Editing an antibody Fv against a bacterial RNase H domain

The target, an RNase H type-1 domain-containing protein from Betaproteobacteria: MTATAIPPQITPPAEWQLWFDGSAQPNPGRLGLGAVLVGPLGQRQDYSAQAPGHGCNNEAELLALGKALELARQAGARHLVLRGDSDFAVRHLRGEAVTQVARLKVLIAAIRAQLDGFASARLEWVPRHRNPDADRLSRAALGLPDKPAEWPGIKRRRKRP

The starting Fv, with heavy (HC) and light (LC) variable domains each numbered sequentially: VH: EVKLEESGAELVRPGASVTLSCAASGYTSTGQYIHWVKQPPVGGLEWIGTLDLNRGDTAYNQNFKGRATLTADKSSSTAYMELRSLTSEDSAVYYCTRDRLFLSDFTFHRVLDYWGQGTSVTVSS VL: DIQMTQSPSSLSASLGGKVTITCQSSQDVNNLLGWYQHKPGKGPRLLIHYASKLQPDIPSRFSGSGSGRDYSFSISNLEPEDTATYYCLQSYDRTETFGAGTKLELK

Predicted complex (target, then binder):
């Protein structure tokens, strides 16, 4: 007779979903970093901070990615899916392009060294409209406003076609 | 250019311990883990464990947990495996191997592609 | 630990023929699986990584395929030097696991 047993706990997916975005305002200028981490059990961590110093958009993107990787390591992630809307970051990390700018070379090398600490990391490009939370977080780091809420006192909303 | 040089053959008695070494030389930026693998005289390859050379983190095959200890000397780029409470079933060739970061189908991942020559350990009365 | 079930345990085949070896994992390993050749007196040799990606110095008569939990490895146009033991290895889990191995002999 088989005893009634608690079903084995389903092993959750091991992959963490990471989104990153960097902003320079002006470009070059102040550096805003945004990241979103979603763990395999639905854990969510948002990151928004200004980096020290000044730099260009590409530096901000690489710094945002580096911070996302640091946070993922601290969370114990071993398998990652990394998404960003920076063509520069994605192409250079995949080895599809090279840069002659010394500061960017150093950042790219640091990112690749961080990637070596994970069991796997898939790097995907996404269009900007598919990266809205990371974009908002990088902008918020620089004090740029979010979209306003609906006006108080409006009797009902209407969608604009 | 990367070399993994393992220590020499060992003849030991049951119940003793042995420490094997694996010295890395050449360009070492292609991986940060050293793995140990057992090849018994009968049977197949068995993964023992891994050591992160930079952070010191380890993971062990359950069959060796509590009997195997992996350590490293960062200054000499040398990894060590101590195997305790030896029995005749521990007689084997032991390999060290190092991973390398690969990019396949947009995924970075680690692969064991550099192997030492192996160290023979014989446990006999 | 992830268990790897490799079949068959041994094979005997003719020169010029083709063999297929399989590995099944106890859970999805997301193509983080390699195939290794092991000959007596030598360290293992990596043939295929990421389930299907052939190493640069390995002849194209070696191939790998599969996904999820089910993986296959084939050698076509068998040559005498293909006599060896072949292993799969999953690298998905921190505790990596070899298949039990397949001894290949040529007639």
């Amino acid at each position: 007779m088989t005893a009634t047993a608690i079903p084995p706990q389903i092993t959750p997916p091991a992959e963490w979903q990471l989104w990153f975005d960097g902003s320079a305002q002006p470009n070059p200028g102040r550096l805003g970093l945004g990241a979103v981490l979603v763990g395999p059990l639905g854990q969510r961590q948002d990151y928004s901070a200004q980096a020290p110093g000044h730099g260009c958009n590409n530096e901000a993107e690489l710094l945002a990615l580096g911070k996302a990787l640091e946070l993922a390591r601290q969370a114990g992630a071993r398998h990652l899916v990394l998404r960003g809307d920076s063509d520069f970051a994605v192409r250079h990390l995949r080895g599809e392009a090279v840069t002659q700018v010394a500061r960017l070379k150093v950042l790219i090398a640091a990112i690749r060294a961080q990637l070596d600490g994970f069991a796997s990391a898939r790097l995907e490009w996404v269009p900007r409209h598919r990266n809205p939370d990371a974009d908002r977080l990088s902008r918020a780091a620089l004090g740029l406003p979010d979209k306003p809420a609906e006006w108080p006192g409006i009797k009902r909303r209407r969608k604009r076609p | 250019e990367v070399k993994l040089e393992e220590s020499g053959a060992e003849l030991v008695r049951p119940g003793a311990s042995v420490t094997l070494s694996c010295a890395a030389s050449g360009y070492t930026s292609t991986g940060q883990y050293i793995h140990w693998v057992k090849q018994p005289p009968v049977g197949g390859l068995e993964w023992i464990g891994t050591l992160d050379l930079n952070r010191g983190d380890t993971a062990y095959n359950q069959n060796f947990k509590g009997r195997a200890t992996l350590t490293a000397d960062k200054s000499s780029s040398t990894a060590y495996m101590e195997l305790r409470s030896l029995t005749s079933e521990d007689s084997a060739v032991y390999y060290c191997t190092r991973d390398r970061l690969f990019l396949s189908d947009f995924t970075f991942h680690r692969v064991l592609d550099y192997w030492g020559q192996g160290t023979s350990v014989t446990v006999s009365s | 630990d992830i268990q790897m079930t490799q079949s068959p345990s041994s094979l005997s085949a003719s020169l010029g023929g083709k063999v297929t070896i399989t590995c099944q994992s106890s859970q999805d390993v997301n193509n983080l699986l390699g195939w290794y050749q092991h000959k007596p007196g030598k360290g293992p040799r990596l043939l295929i990584h990421y389930a299907s990606k052939l190493q640069p110095d390995i002849p194209s008569r070696f191939s790998g395929s599969g996904s999820g939990r089910d993986y296959s490895f084939s050698i076509s146009n068998l040559e005498p030097e293909d006599t060896a033991t072949y292993y799969c290895l999953q690298s998905y889990d921190r505790t990596e696991t070899f298949g039990a191995g397949t001894k290949l002999e040529l007639k």

The site on the target includes a helix carrying Leu115 and Asp116, the strand from Ser120 to Leu123, helical Arg94, and a patch around Arg78 and His79. All structures and outcomes here are computed predictions, not measurements. Each candidate is built on and compared with the baseline, the best design so far.

The first candidate is HC L103P, in CDR-H3, where the leucine rests against target Arg94. In this variant, predicted recognition of the target is far poorer, and no reliable bound structure emerges. Proline may distort the loop backbone while also giving up leucine's reach.

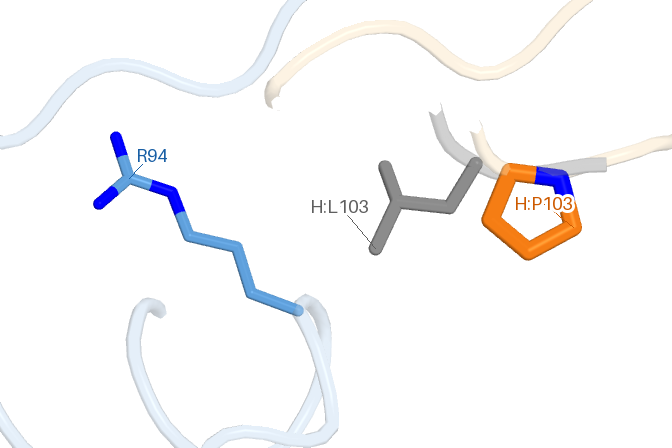
HC L103P near target Arg94, with the old side chain gray, the new one orange and target residues blue. Dashes in these pictures mark polar contacts in a single prediction; the description keeps to bonds found in a majority of the models.

Next is HC Q32R + T107V. Gln32 in CDR-H1 touches target Asp116, while Thr107 in CDR-H3 lies against target Arg122 and hydrogen-bonds to it. With both edits in place, modelled binding is stronger, and this becomes the baseline. Arg32 still touches Asp116, and Val107 keeps the Arg122 contact without the hydrogen bond. A positive charge near aspartate could help, as could valine's similarly branched but nonpolar shape, but neither edit is tested alone.

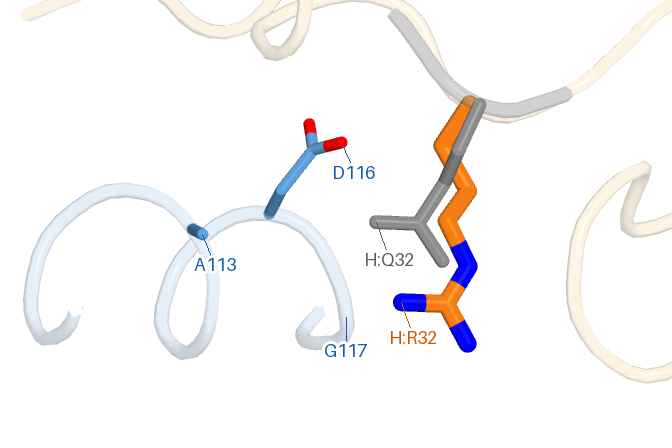
HC Q32R beside target Ala113, Asp116 and Gly117.

LC Y92E changes a CDR-L3 tyrosine that leans on target His79 and makes backbone hydrogen bonds with it and target Arg78. The edit greatly loosens the predicted grip. Glutamate still contacts both residues, but elsewhere HC Arg110 loses its salt bridge to target Asp116 and its contact with target Ala119. The tyrosine ring may help seat the whole Fv in a way that polar contacts cannot replace.

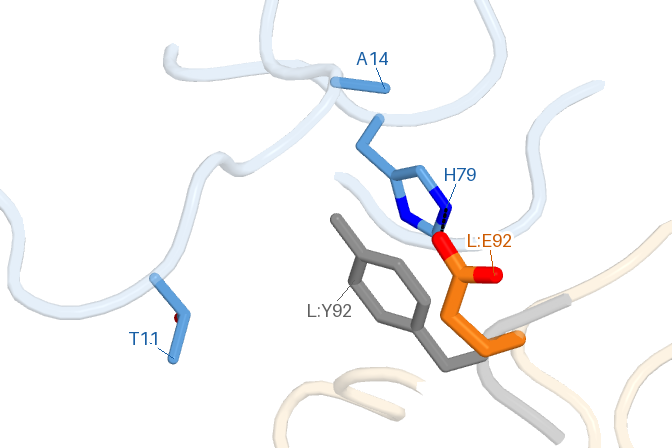
LC Y92E with target Thr11, Ala14 and His79.

HC F106W enlarges a CDR-H3 ring that lies against target Arg94, at a position that pairs backbone to backbone with target Leu123. For this variant, computed binding strength stays about the same, so the baseline keeps phenylalanine. Tryptophan preserves both interactions and also reaches target Glu96. There seems to be room for a larger ring, but little reward for it.

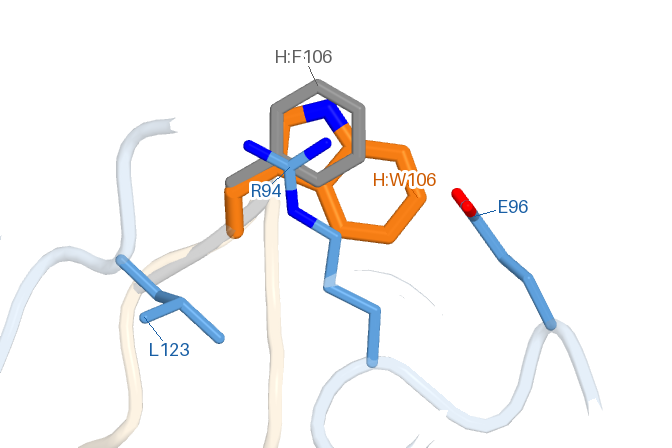
HC F106W among target Arg94, Glu96 and Leu123.

HC L103F puts a ring in place of the leucine that meets target Arg94. This edit sharply weakens predicted binding. Phenylalanine still touches Arg94, and LC Tyr50 even gains a hydrogen bond to target Arg122, so the contacts don't explain the drop. Taken with the proline result, it suggests that leucine's particular shape matters.

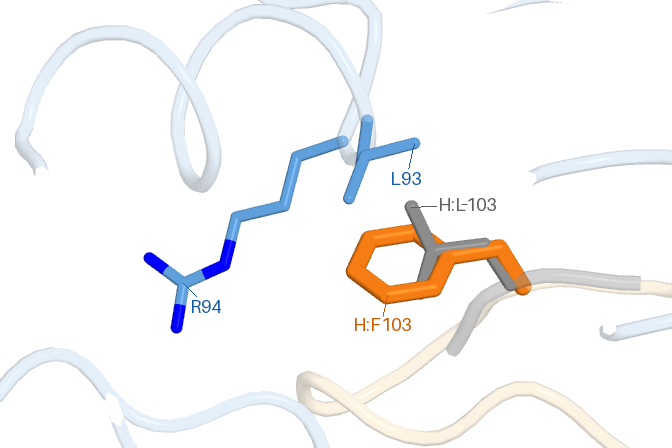
HC L103F next to target Leu93 and Arg94.

LC Y92G removes the side chain that sits against target His79. This form is expected to grip the target far less tightly, and its placement is uncertain. Glycine could in principle make the same backbone bonds, but it offers no packing surface and probably makes the loop floppier.

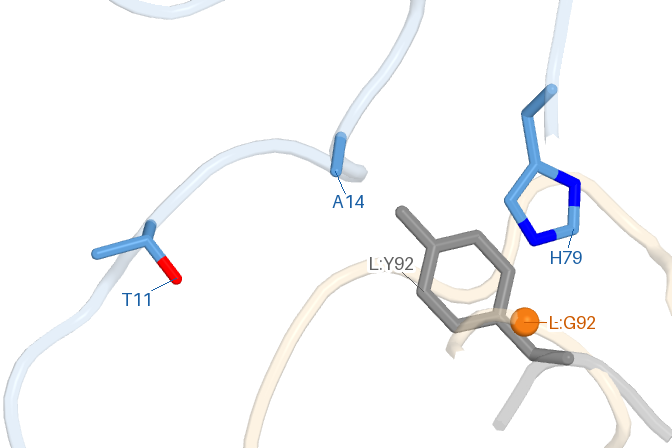
LC Y92G with target Thr11, Ala14 and His79.

HC R32H revisits the CDR-H1 residue touching target Asp116. In this variant, predicted recognition is essentially intact, and the baseline stays as it is. Histidine keeps the contact and adds a hydrogen bond to Asp116. Since histidine is mostly neutral, a full positive charge is probably not required here.

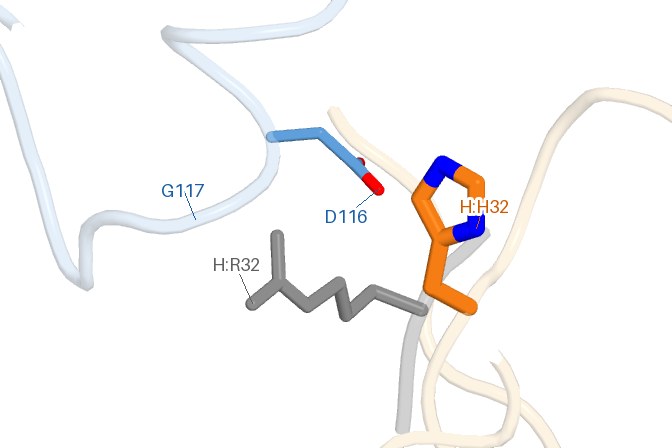
HC R32H beside target Asp116 and Gly117.

LC Y92L swaps the ring against target His79 for a branched, nonpolar side chain. With leucine in place, modelled binding is much weaker than for the baseline, and no dependable pose is found. Hydrophobicity alone appears insufficient, which points to tyrosine's flat shape, length or hydroxyl.

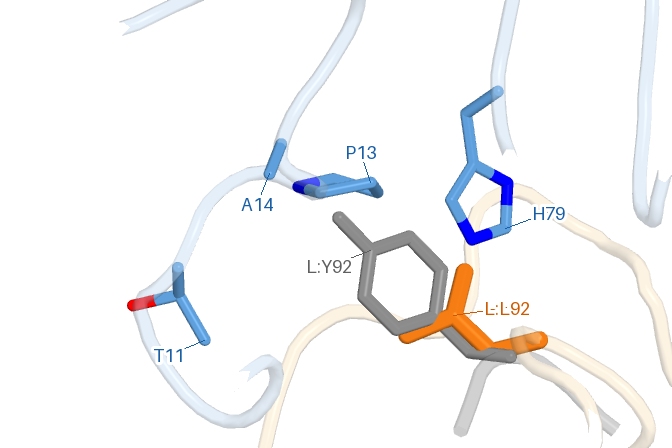
LC Y92L with target Thr11, Pro13, Ala14 and His79.

LC R94Q alters a CDR-L3 arginine that lies against target Arg78, despite their like charges. The predicted grip is greatly loosened, leaving no trustworthy pose to inspect. Arginines can stack through their flat guanidinium groups, so that contact may be worth more than the repulsion costs.

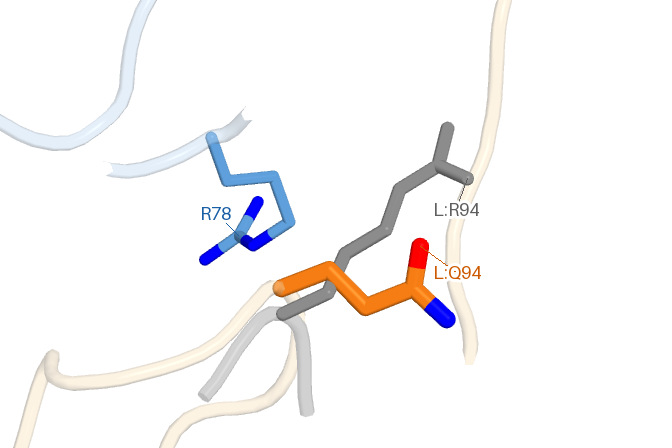
LC R94Q, laid onto the baseline's pose, near target Arg78.

HC R110K edits a CDR-H3 arginine that touches target Asp116 and Ala119, forming a salt bridge with Asp116 and a hydrogen bond to its backbone. For this variant, predicted binding strength grows, and it becomes the baseline. Lysine keeps the backbone bond and the packing against Asp116, but loses the salt bridge and the Ala119 contact. Meanwhile HC Arg32 reaches target Gly117, and LC Gln27 meets target Thr11. The slimmer side chain may let the Fv settle more snugly.

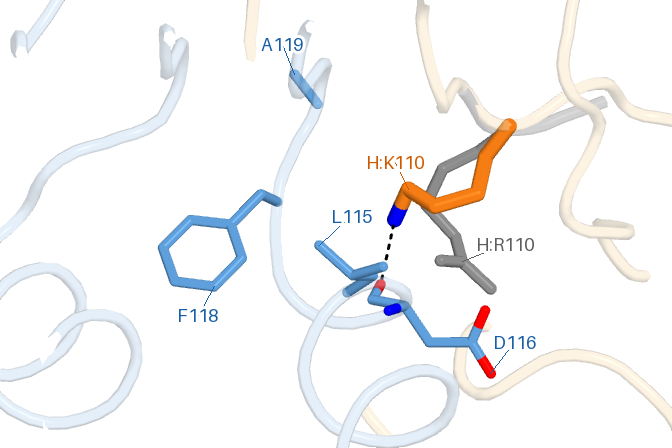
HC R110K with target Leu115, Asp116, Phe118 and Ala119.

LC R94G strips away the side chain lying against target Arg78. This edit severely weakens computed binding, and the Fv has no well-defined position. As with glutamine, losing the arginine pairing is a plausible cause, perhaps compounded by extra loop flexibility.

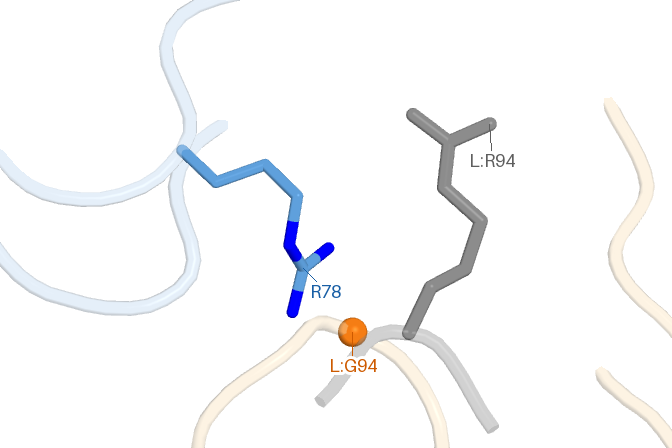
LC R94G, laid onto the baseline's pose, near target Arg78.

LC S91D changes a CDR-L3 serine that only grazes target Arg78 and Ala119. This form is predicted to grip less tightly. Aspartate finds no consistent partner on the target, and neighbouring LC Tyr92 loses its backbone hydrogen bond to Arg78. The larger, charged side chain may nudge the loop out of position.

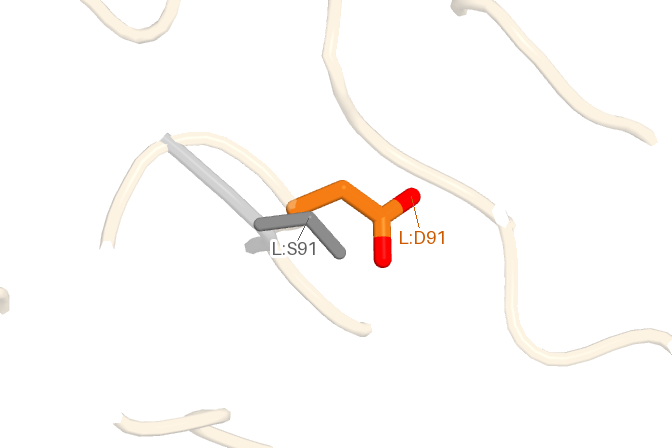
LC S91D, with no target residue close enough to be drawn.

HC F108V + LC Y92M replaces two rings. HC Phe108 nestles among target Leu93, Leu115 and Leu123 and pairs its backbone with target Ala121, while LC Tyr92 holds the Arg78 and His79 patch. In this variant, predicted recognition is far poorer. The Fv docks differently, with HC Val108 against target Val106, Leu107 and Ala110, and LC Met92 making no lasting contact. Valine may underfill the leucine cluster, but the Tyr92 edit could account for the loss by itself.

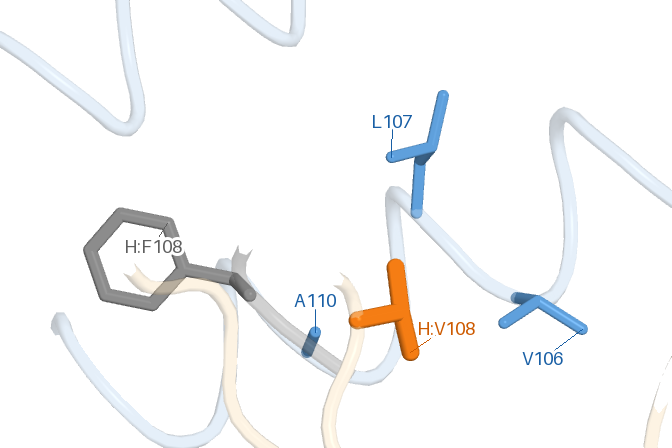
HC F108V by target Val106, Leu107 and Ala110, with the old binder laid onto the new pose.

LC Y92N + R94I changes the residues lying against target His79 and Arg78, respectively. With both in place, expected binding is far weaker than for the baseline, and no convincing complex forms. This fits the single edits at both positions, though the blame can't be divided.

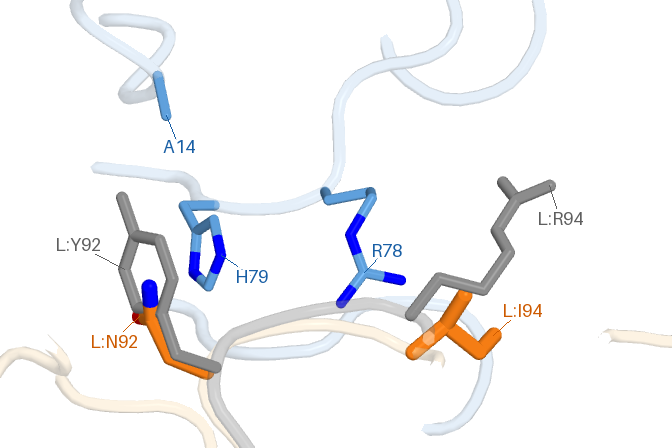
LC Y92N + R94I, laid onto the baseline's pose, with target Ala14, Arg78 and His79.

HC K110W + LC Y92S replaces the lysine bonded to the backbone of target Asp116 and the tyrosine against target His79. The modelled grip is greatly loosened, and the pose is unresolved. Tryptophan may crowd the helix, but losing Tyr92 is a sufficient explanation, so this says little about position 110.

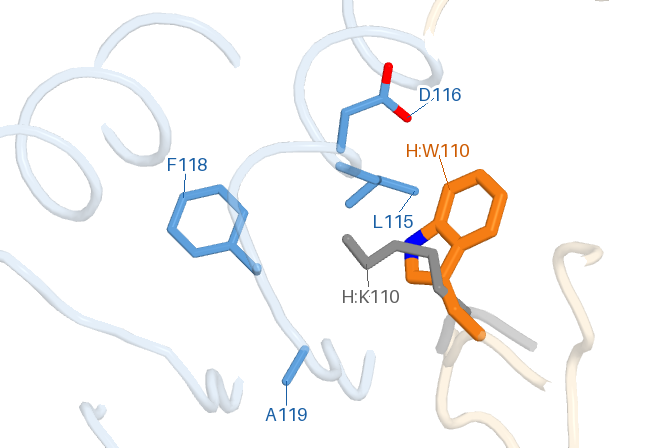
HC K110W with target Leu115, Asp116, Phe118 and Ala119.

The best design overall carries HC Q32R + T107V + R110K. It has a well-defined modelled interface and is predicted to bind far better than the start.

Its sequence: VH: EVKLEESGAELVRPGASVTLSCAASGYTSTGRYIHWVKQPPVGGLEWIGTLDLNRGDTAYNQNFKGRATLTADKSSSTAYMELRSLTSEDSAVYYCTRDRLFLSDFVFHKVLDYWGQGTSVTVSS VL: DIQMTQSPSSLSASLGGKVTITCQSSQDVNNLLGWYQHKPGKGPRLLIHYASKLQPDIPSRFSGSGSGRDYSFSISNLEPEDTATYYCLQSYDRTETFGAGTKLELK

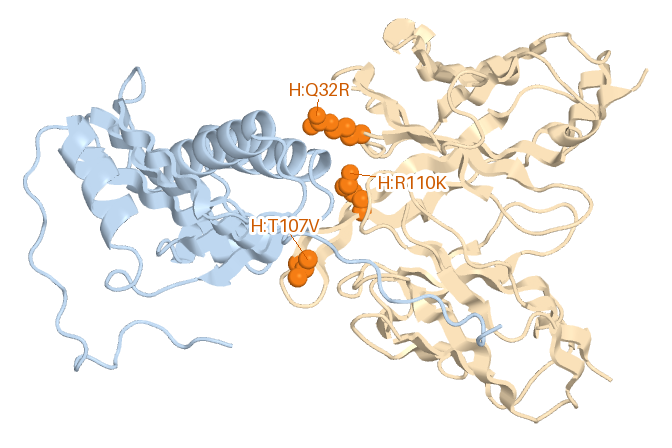
The final complex, with the target pale blue, the binder pale orange and side chains that differ from the start as orange spheres.

The predictions favor a CDR-H3 that pairs its backbone with target Ala121 and Leu123, with leucine at HC 103 and phenylalanine or tryptophan at HC 106 against target Arg94. HC Phe108 fills the target's leucine cluster and looks worth keeping, though it is never edited alone. Near target Asp116, they favor lysine over arginine at HC 110, and arginine or histidine at HC 32, both tested alongside HC Val107.

At target Arg78 and His79, the predictions favor leaving LC Ser91, Tyr92 and Arg94 alone. Avoid proline or phenylalanine at HC 103, and don't assume that adding an acid near target Arg78, or removing the like charge beside it, will help.